Student: The target is enoyl-CoA hydratase, possibly one domain of it, and the binder is a 78-residue minibinder.
Target sequence: MGSIIQGIDGAKALAGQDWGTSNWVEVTQEQVNTFADATGDHQWIHVDVEKAKSGPFGGPIAHGFLTLSLIPVLFHDVVQVEGISMAVNYGLNKVRFPAPVPVGSKLRAQIKNLTVEDVTGGVQVVNQVTIEREGGTKPVCVAEFISRYFA
Starting binder sequence: MTIAERLNGKTKIFKTLDEIISFMKSVGFRLLSMKEHFDDMYILMKFRSDDGEYVLVHVLDDEENGTLRAFFEAVDEQ

In silico complex, binder last:
């Protein structure tokens, strides 16, 4: 259950604040295999379960970009902006992958606002998204996620 | 059986990256590239022999024990 932000002014009112934490989502082998098919990245460390068990990670791991691609869904679970004409996933600034994501892991995102700046017709919001793994000691992804909301 | 085939699937423990490089040199392989991942917890090293064989060395940092765990993978090329 996410929070609802009312319009451009609502986003400005939450500048610099923690916007919240998402629910846990599981990363499954089926998702990883589908992502491999979609992107063409079939490295055995992701998709060959039996070889990966004997490999460097003790089992298959998710692609780092799969984890990054979860940001819009995890973000939406935290916050929904209403009273606007359009929301745009405008881009990213910094992205890091400090730890691997074993297949079967549960992930969630913590959202902290860094900036809210005026742009023509709306605002640009930069949020730090920290994705953590249940039972992990380091984040699996840290990203500066740039959204634009237009009135 | 080639040296790459004998190494394939094996794990060896080293103290430093230089020890890994020296070991590979002693069996006829030179380092081509090294890629660091996960804040250097995982390092992928690519080696080649004069005979055109390739070996990937998957290096995991065991910070608690001060060692590196090297997993060897024979590959055909690039």
């Amino acid at each position: 259950m996410g929070s609802i932000i009312q319009g451009i002014d609502g986003a400005k009112a939450l500048a610099g604040q923690d916007w919240g934490t998402s629910n846990w989502v599981e990363v499954t082998q089926e998702q990883v295999n589908t992502f491999a098919d979609a992107t063409g990245d079939h490295q055995w460390i992701h998709v060959d379960v039996e070889k990966a068990k004997s490999g460097p990670f003790g089992g298959p791991i998710a692609h780092g970009f799969l984890t990054l691609s979860l940001i819009p869904v995890l973000f939406h679970d935290v916050v929904q902006v209403e009273g606007i004409s359009m929301a745009v996933n405008y881009g990213l600034n910094k992205v890091r992958f400090p730890a691997p994501v074993p297949v079967g892991s549960k992930l969630r995102a913590q959202i902290k606002n860094l900036t809210v700046e005026d742009v023509t017709g709306g605002v640009q919001v930069v949020n730090q998204v920290t994705i953590e793994r249940e039972g992990g000691t380091k984040p699996v992804c840290v990203a500066e996620f740039i959204s634009r909301y237009f009135a | 059986m080639t040296i790459a085939e004998r190494l394939n699937g094996k794990t060896k423990i080293f103290k430093t990256l230089d020890e890994i490089i020296s070991f590979m040199k002693s069996v006829g392989f030179r380092l081509l590239s090294m890629k660091e991942h996960f804040d250097d917890m995982y390092i992928l090293m690519k080696f080649r022999s004069d005979d055109g064989e390739y070996v990937l060395v998957h290096v995991l940092d065991d910070e608690e024990n001060g060692t590196l765990r090297a997993f060897f993978e024979a590959v055909d090329e690039q």
What does the target's site look like?

Tutor: It is mostly greasy and aromatic, with a few charges at its edges. Helices supply W44, I45, H46, K51, S54, G64 and F65. Loops supply Q43, G55, P56, F57, I61, A62, H63, K138 and the stretch F97, P98, A99, P100. The starting binder lays F38, M41, Y42, H58, L60 and F71 over this surface, while its D39 pairs with the target's R96 and K138 and its E73 with K51. Every structure and every binding effect we discuss is a computed prediction, not a measurement.

Student: The first design carries two mutations, D39→E in a loop and F71→W on strand 5. What happens?

Tutor: In the start, D39 makes those salt bridges and touches the target's P98, while F71 lies against W44, G55 and P56. Predicted affinity increases, so both mutations enter the template. W71 keeps F71's contacts, adds K51 and S54, and hydrogen-bonds to the backbone of S54. E39 gives up the salt bridges for G64, F65 and F97, and sits near the target's D41, a like charge. A larger aromatic surface at 71 may help, but the whole pose shifts and the two mutations are not separated.

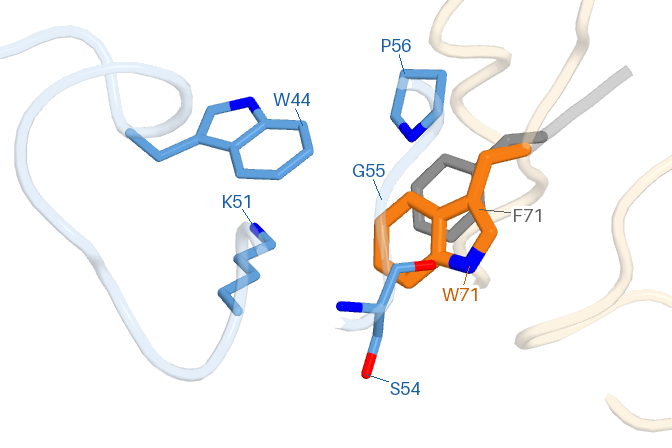
F71→W with the target's W44, K51, S54, G55 and P56; the old side chain is gray, the new one orange and the target's residues blue. Only one of the repeated predictions is pictured each time, with dashes for its possible hydrogen bonds; the description keeps to bonds found in a majority of the models.

Student: Next is M41→V, on strand 3. What does M41 do in the template?

Tutor: It rests on the target's P98, A99 and P100. The mutation is predicted to weaken binding greatly, and the template stays as it was. The model finds no reliable placement for V41, so there are no new contacts to read. Valine is shorter than methionine and may fill this spot less well.

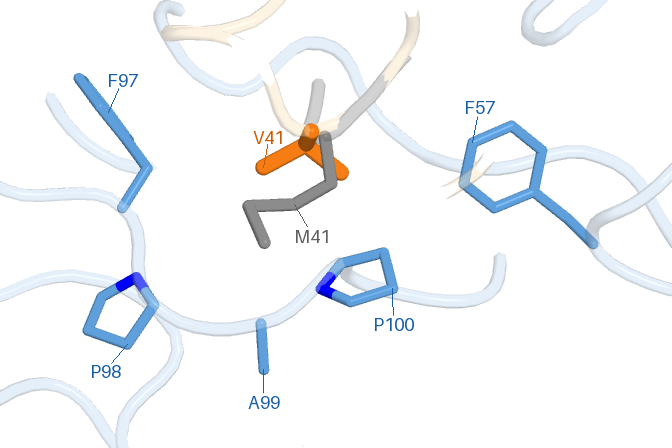
M41→V, laid onto the earlier design's pose, with the target's F57, F97, P98, A99 and P100.

Student: Now R69→L and W71→L together, both on strand 5?

Tutor: R69 touches the target's P56, and W71 has the broad contacts just described. Predicted affinity decreases sharply, and neither mutation is kept. L69 still reaches P56, but L71 is left with only a slight touch on S54, and the binder's H58 loses P56 as well. Leucine has no aromatic ring and cannot replace the tryptophan's side-chain hydrogen bond, a likely part of the loss, though R69→L may contribute.

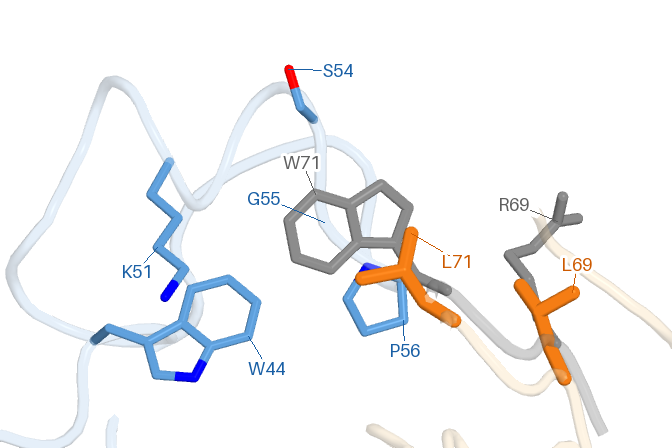
W71→L and R69→L with the target's W44, K51, S54, G55 and P56.

Student: What about Y42→K, on strand 3?

Tutor: Y42 lies against the target's Q43, I45 and F57 and hydrogen-bonds to W44. With lysine there, binding is predicted to weaken a great deal, so Y42 stays. No dependable pose emerges for K42. Placing a charge where an aromatic ring met I45 and F57 probably costs more than it returns.

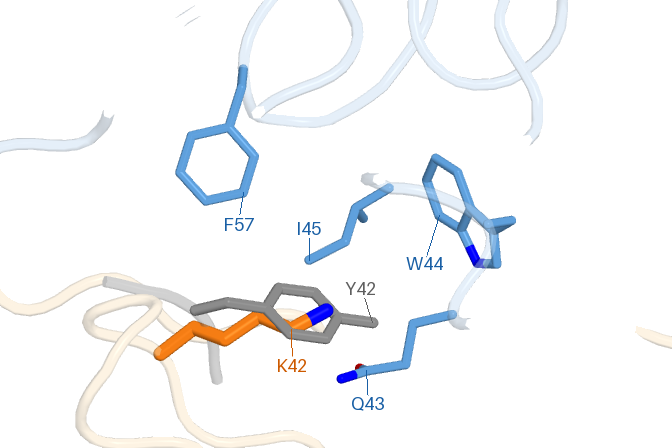
Y42→K with the target's Q43, W44, I45 and F57.

Student: Then E39→A, in the loop. Does trimming that side chain help, given that it sits near the acidic D41?

Tutor: E39 also covers the target's G64, F65 and F97. The prediction is a large drop in affinity, and the template keeps E39. A39 has no trustworthy pose. Alanine removes the awkward charge but also most of the side chain, and the lost reach may matter more.

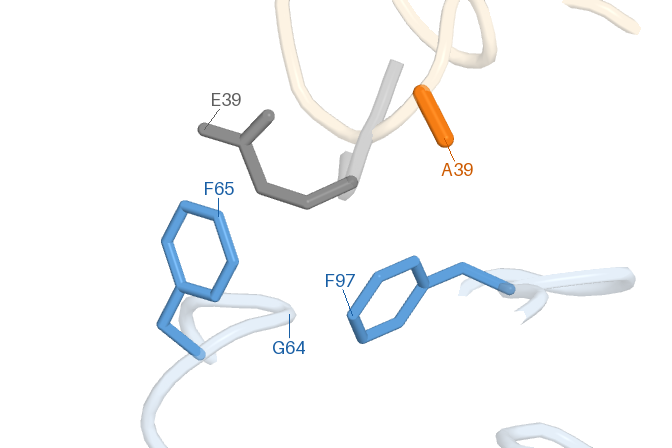
E39→A, laid onto the earlier design's pose, with the target's G64, F65 and F97.

Student: Back to position 41, this time M41→N?

Tutor: M41 still sits on the target's P98, A99 and P100. This design is predicted to strengthen binding, and N41 joins the template. N41 stays against A99 and P100, and its side chain hydrogen-bonds to the backbone of F97. That polar contact, which methionine cannot make through its side chain, is the likely gain.

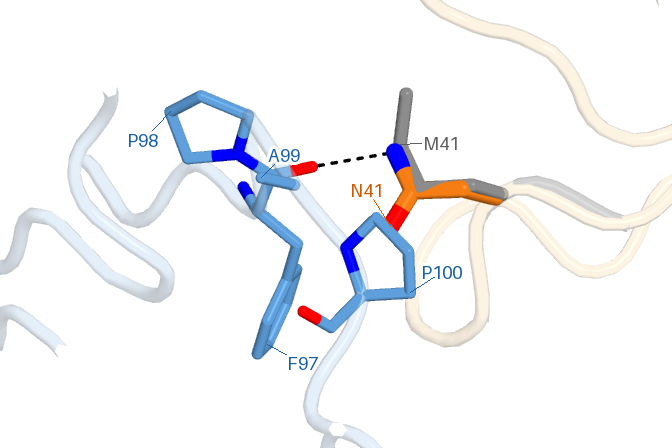
M41→N with the target's F97, P98, A99 and P100.

Student: Position 42 again, now Y42→E?

Tutor: Y42 has the same partners as before: Q43, I45, F57 and W44 on the target. Predicted affinity falls steeply, so the mutation is dropped. E42 touches only F57. As with lysine, a charged chain seems a poor substitute for tyrosine's ring on this greasy patch. Nearby, the binder's R69 loses P56 and W71 loses K51, while E73 gains W44.

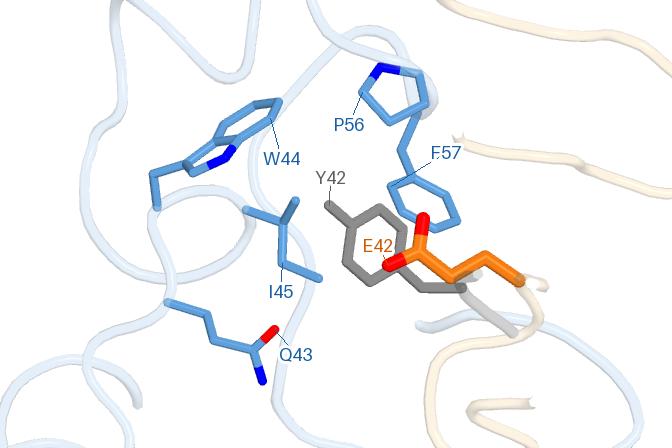
Y42→E with the target's Q43, W44, I45, P56 and F57.

Student: And E39→P?

Tutor: E39 is lying on the target's G64, F65 and F97. Proline there is predicted to weaken binding by a wide margin, and E39 remains. Yet P39 meets the same three residues, and the binder's E63 even gains a hydrogen bond from its backbone to K138. N41 does lose A99, but the contacts do not really explain so large a drop.

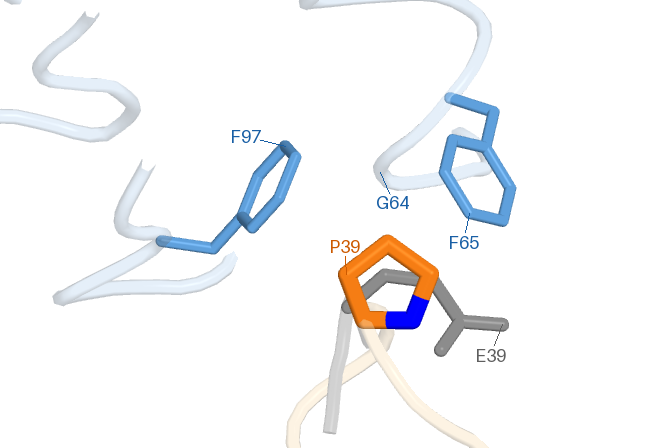
E39→P with the target's G64, F65 and F97.

Student: L60→V on strand 4 looks like a gentle change. How does it do?

Tutor: L60 sits on the target's P56 and F57. Gentle or not, the design shows a large predicted loss of affinity, and L60 stays. V60 touches the same two residues, but around it the binder's Y42 loses Q43, R69 loses P56 and W71 loses K51. Valine's smaller side chain may fill the space less fully, though the contacts give only a partial account.

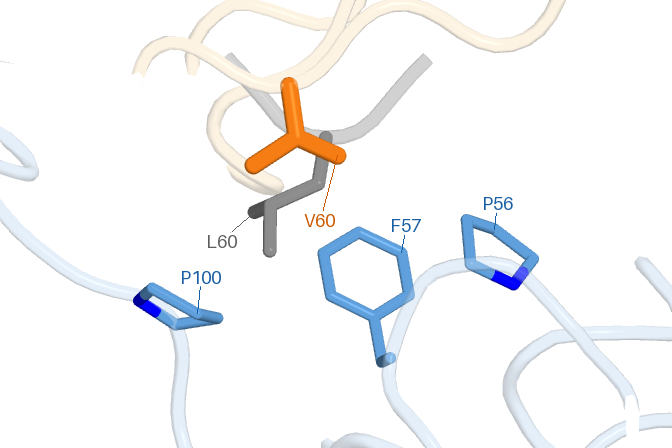
L60→V with the target's P56, F57 and P100.

Student: Next, D40→Q in the loop with E73→D on strand 5?

Tutor: D40 touches the target's I45 and H46 and hydrogen-bonds to H46 and to the backbone of G64. E73 forms a salt bridge with K51. Together the mutations are predicted to weaken binding severely, so neither is carried forward. Neither new residue gets a reliable pose. Glutamine loses D40's charge, and aspartate keeps E73's charge on a shorter chain; either could be the problem, and this design can't say which.

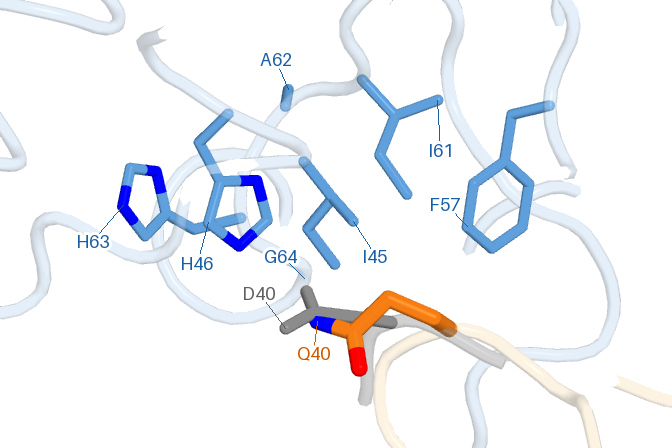
D40→Q with the target's I45, H46, F57, I61, A62, H63 and G64.

Student: How about H37→Y on strand 2 with N41→V on strand 3?

Tutor: H37 hydrogen-bonds to the target's Q43. N41 hydrogen-bonds to the backbone of F97 and rests on A99 and P100. The pair brings a sharp predicted decrease in affinity, and the template is unchanged. The model settles on no clear pose for either residue. Valine cannot make N41's side-chain hydrogen bond, which may be part of it, but the share due to H37→Y is unknown.

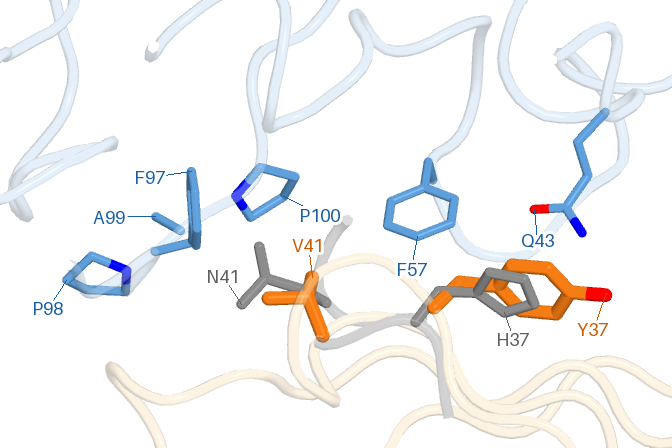
N41→V and H37→Y, laid onto the earlier design's pose, with the target's Q43, F57, F97, P98, A99 and P100.

Student: F38→W in the loop and R69→E on strand 5?

Tutor: F38 only grazes the target's F97, and R69 touches P56. Predicted binding weakens heavily, and both mutations are set aside. W38 actually gains contact, meeting F65 and F97, while E69 keeps just a faint touch on P56 and the binder's W71 loses K51. The reversed charge at 69 is a possible culprit, but the pair leaves that unproven.

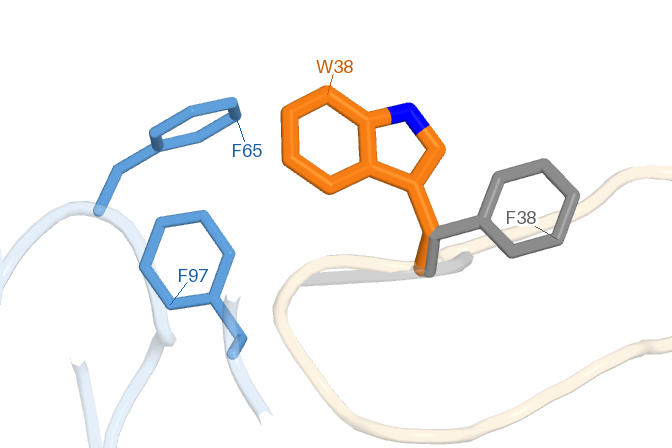
F38→W with the target's F65 and F97.

Student: If valine is too small at 60, perhaps a bigger residue works: L60→W, along with E64→F in a loop?

Tutor: L60 covers the target's P56 and F57, and E64 scarcely reaches K138. The prediction is again a large loss, so L60 and E64 stay. Neither new residue has a dependable pose. Tryptophan may be too bulky for the space leucine fills, but E64→F also swaps a charge for a greasy ring, so the cause is open.

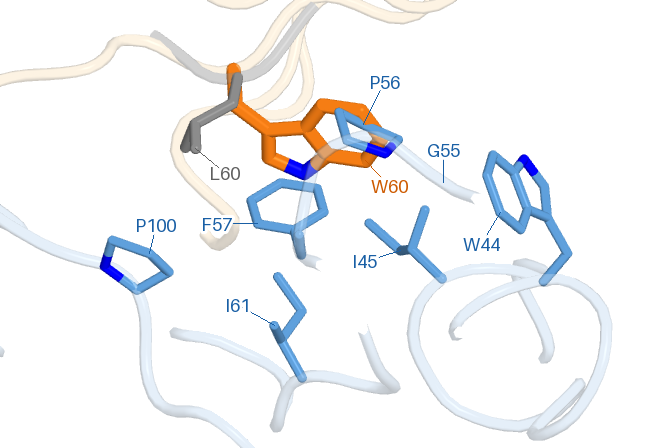
L60→W, laid onto the earlier design's pose, with the target's W44, I45, G55, P56, F57, I61 and P100.

Student: D40→F with N41→A?

Tutor: D40 has its contacts with the target's I45, H46 and G64, and N41 its contacts with F97, A99 and P100. Affinity is predicted to drop far below the template's, and neither mutation is kept. No trustworthy pose appears for F40 or A41. Both replacements give up side chains that hydrogen-bond to the target, a plausible reason, though the two effects can't be told apart.

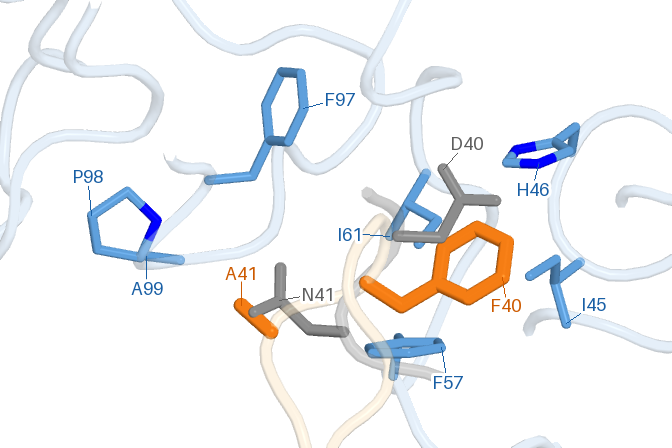
D40→F and N41→A with the target's I45, H46, F57, I61, F97, P98 and A99.

Student: Now H58→W, on strand 4?

Tutor: H58 touches the target's W44 and P56. Predicted affinity increases, and W58 enters the template. It keeps both partners and adds Q43 and I45. Tryptophan's larger aromatic surface probably suits this patch, enough to outweigh some losses nearby: the binder's D40 trades I45 for I61, Y42 loses Q43 and R69 loses P56.

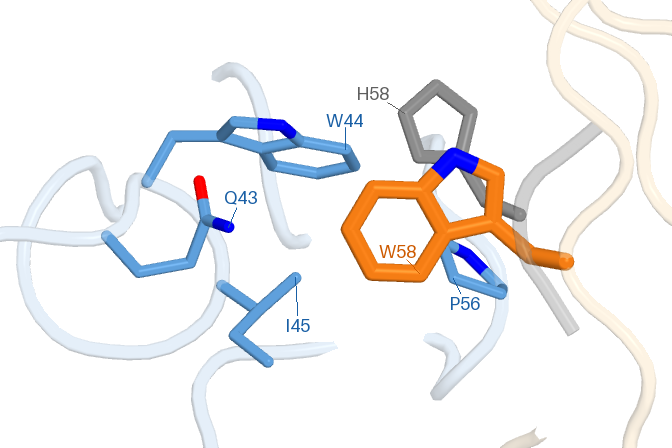
H58→W with the target's Q43, W44, I45 and P56.

Student: F38→V together with E73→I?

Tutor: In this template F38 meets the target's F65 and F97, and E73 holds its salt bridge with K51. The design is predicted to bind much more weakly, so both original residues stay. V38 just brushes F97, and I73 has no lasting contact. Isoleucine cannot pair with K51, a likely cost, but the smaller side chain at 38 changes at the same time.

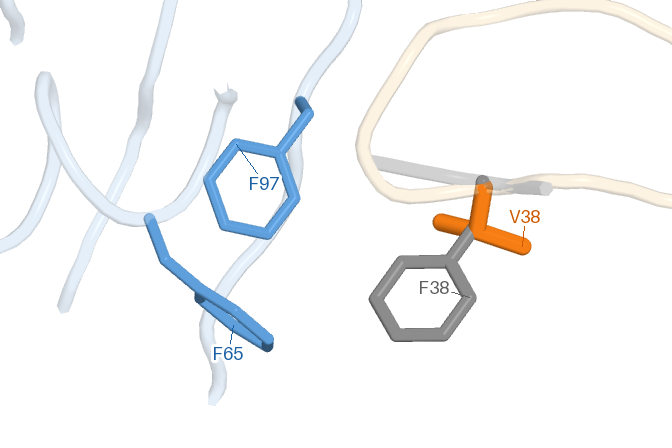
F38→V with the target's F65 and F97.

Student: And F38→P alone?

Tutor: F38 starts from the same contacts, F65 and F97 on the target. Predicted affinity is essentially unchanged, so the template keeps F38. P38 only skims F97, and the binder's E39 loses G64 while D40 loses I61. Since so much contact goes at so little predicted cost, F38's ring may contribute little here.

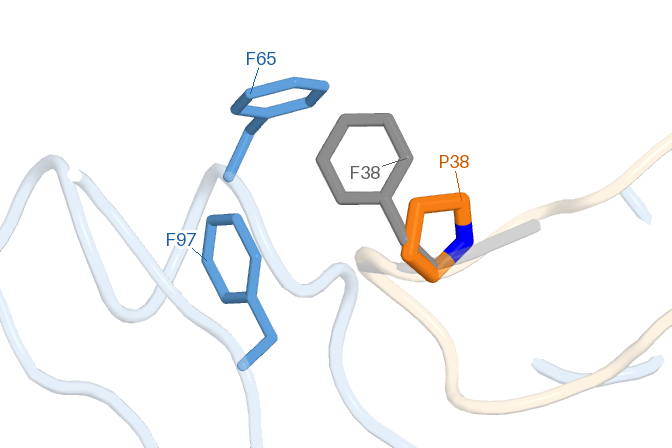
F38→P with the target's F65 and F97.

Student: So which design ends up best?

Tutor: The template with D39→E, F71→W, M41→N and H58→W. Its predicted affinity is far above the start's, and its modelled interface is confident.
Final binder sequence: MTIAERLNGKTKIFKTLDEIISFMKSVGFRLLSMKEHFEDNYILMKFRSDDGEYVLVWVLDDEENGTLRAWFEAVDEQ

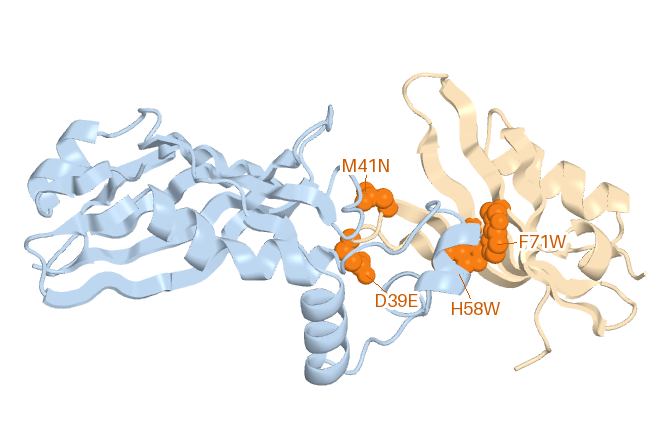
The whole final complex, with the target pale blue, the binder pale orange and the side chains that differ from the start shown as orange spheres.

Student: What does this target want from a binder?

Tutor: The predictions favor broad aromatic side chains over the target's W44 and P56: tryptophan at 58, and probably at 71, where the gain came alongside D39→E and leucine failed alongside R69→L. Position 42 wants tyrosine on I45 and F57, and both charged replacements fare badly. Position 60 wants leucine on P56 and F57; valine is predicted to be much worse, and tryptophan failed only in a pair.

At 41, asparagine fits best, touching A99 and P100 and hydrogen-bonding to the backbone of F97. Methionine is workable, but valine is best avoided, and alanine looks poor in its one paired test. At 39, keep glutamate rather than alanine or proline, even though the contacts don't fully say why.

Acids at 40, near H46 and G64, and at 73, facing K51, look worth keeping, as does arginine at 69, but every test there came with a second mutation. Position 38 seems the most forgiving, since proline matches phenylalanine. Above all, avoid placing charge on the greasy patch under Y42, and don't assume that a small change, or one that keeps its contacts, is safe.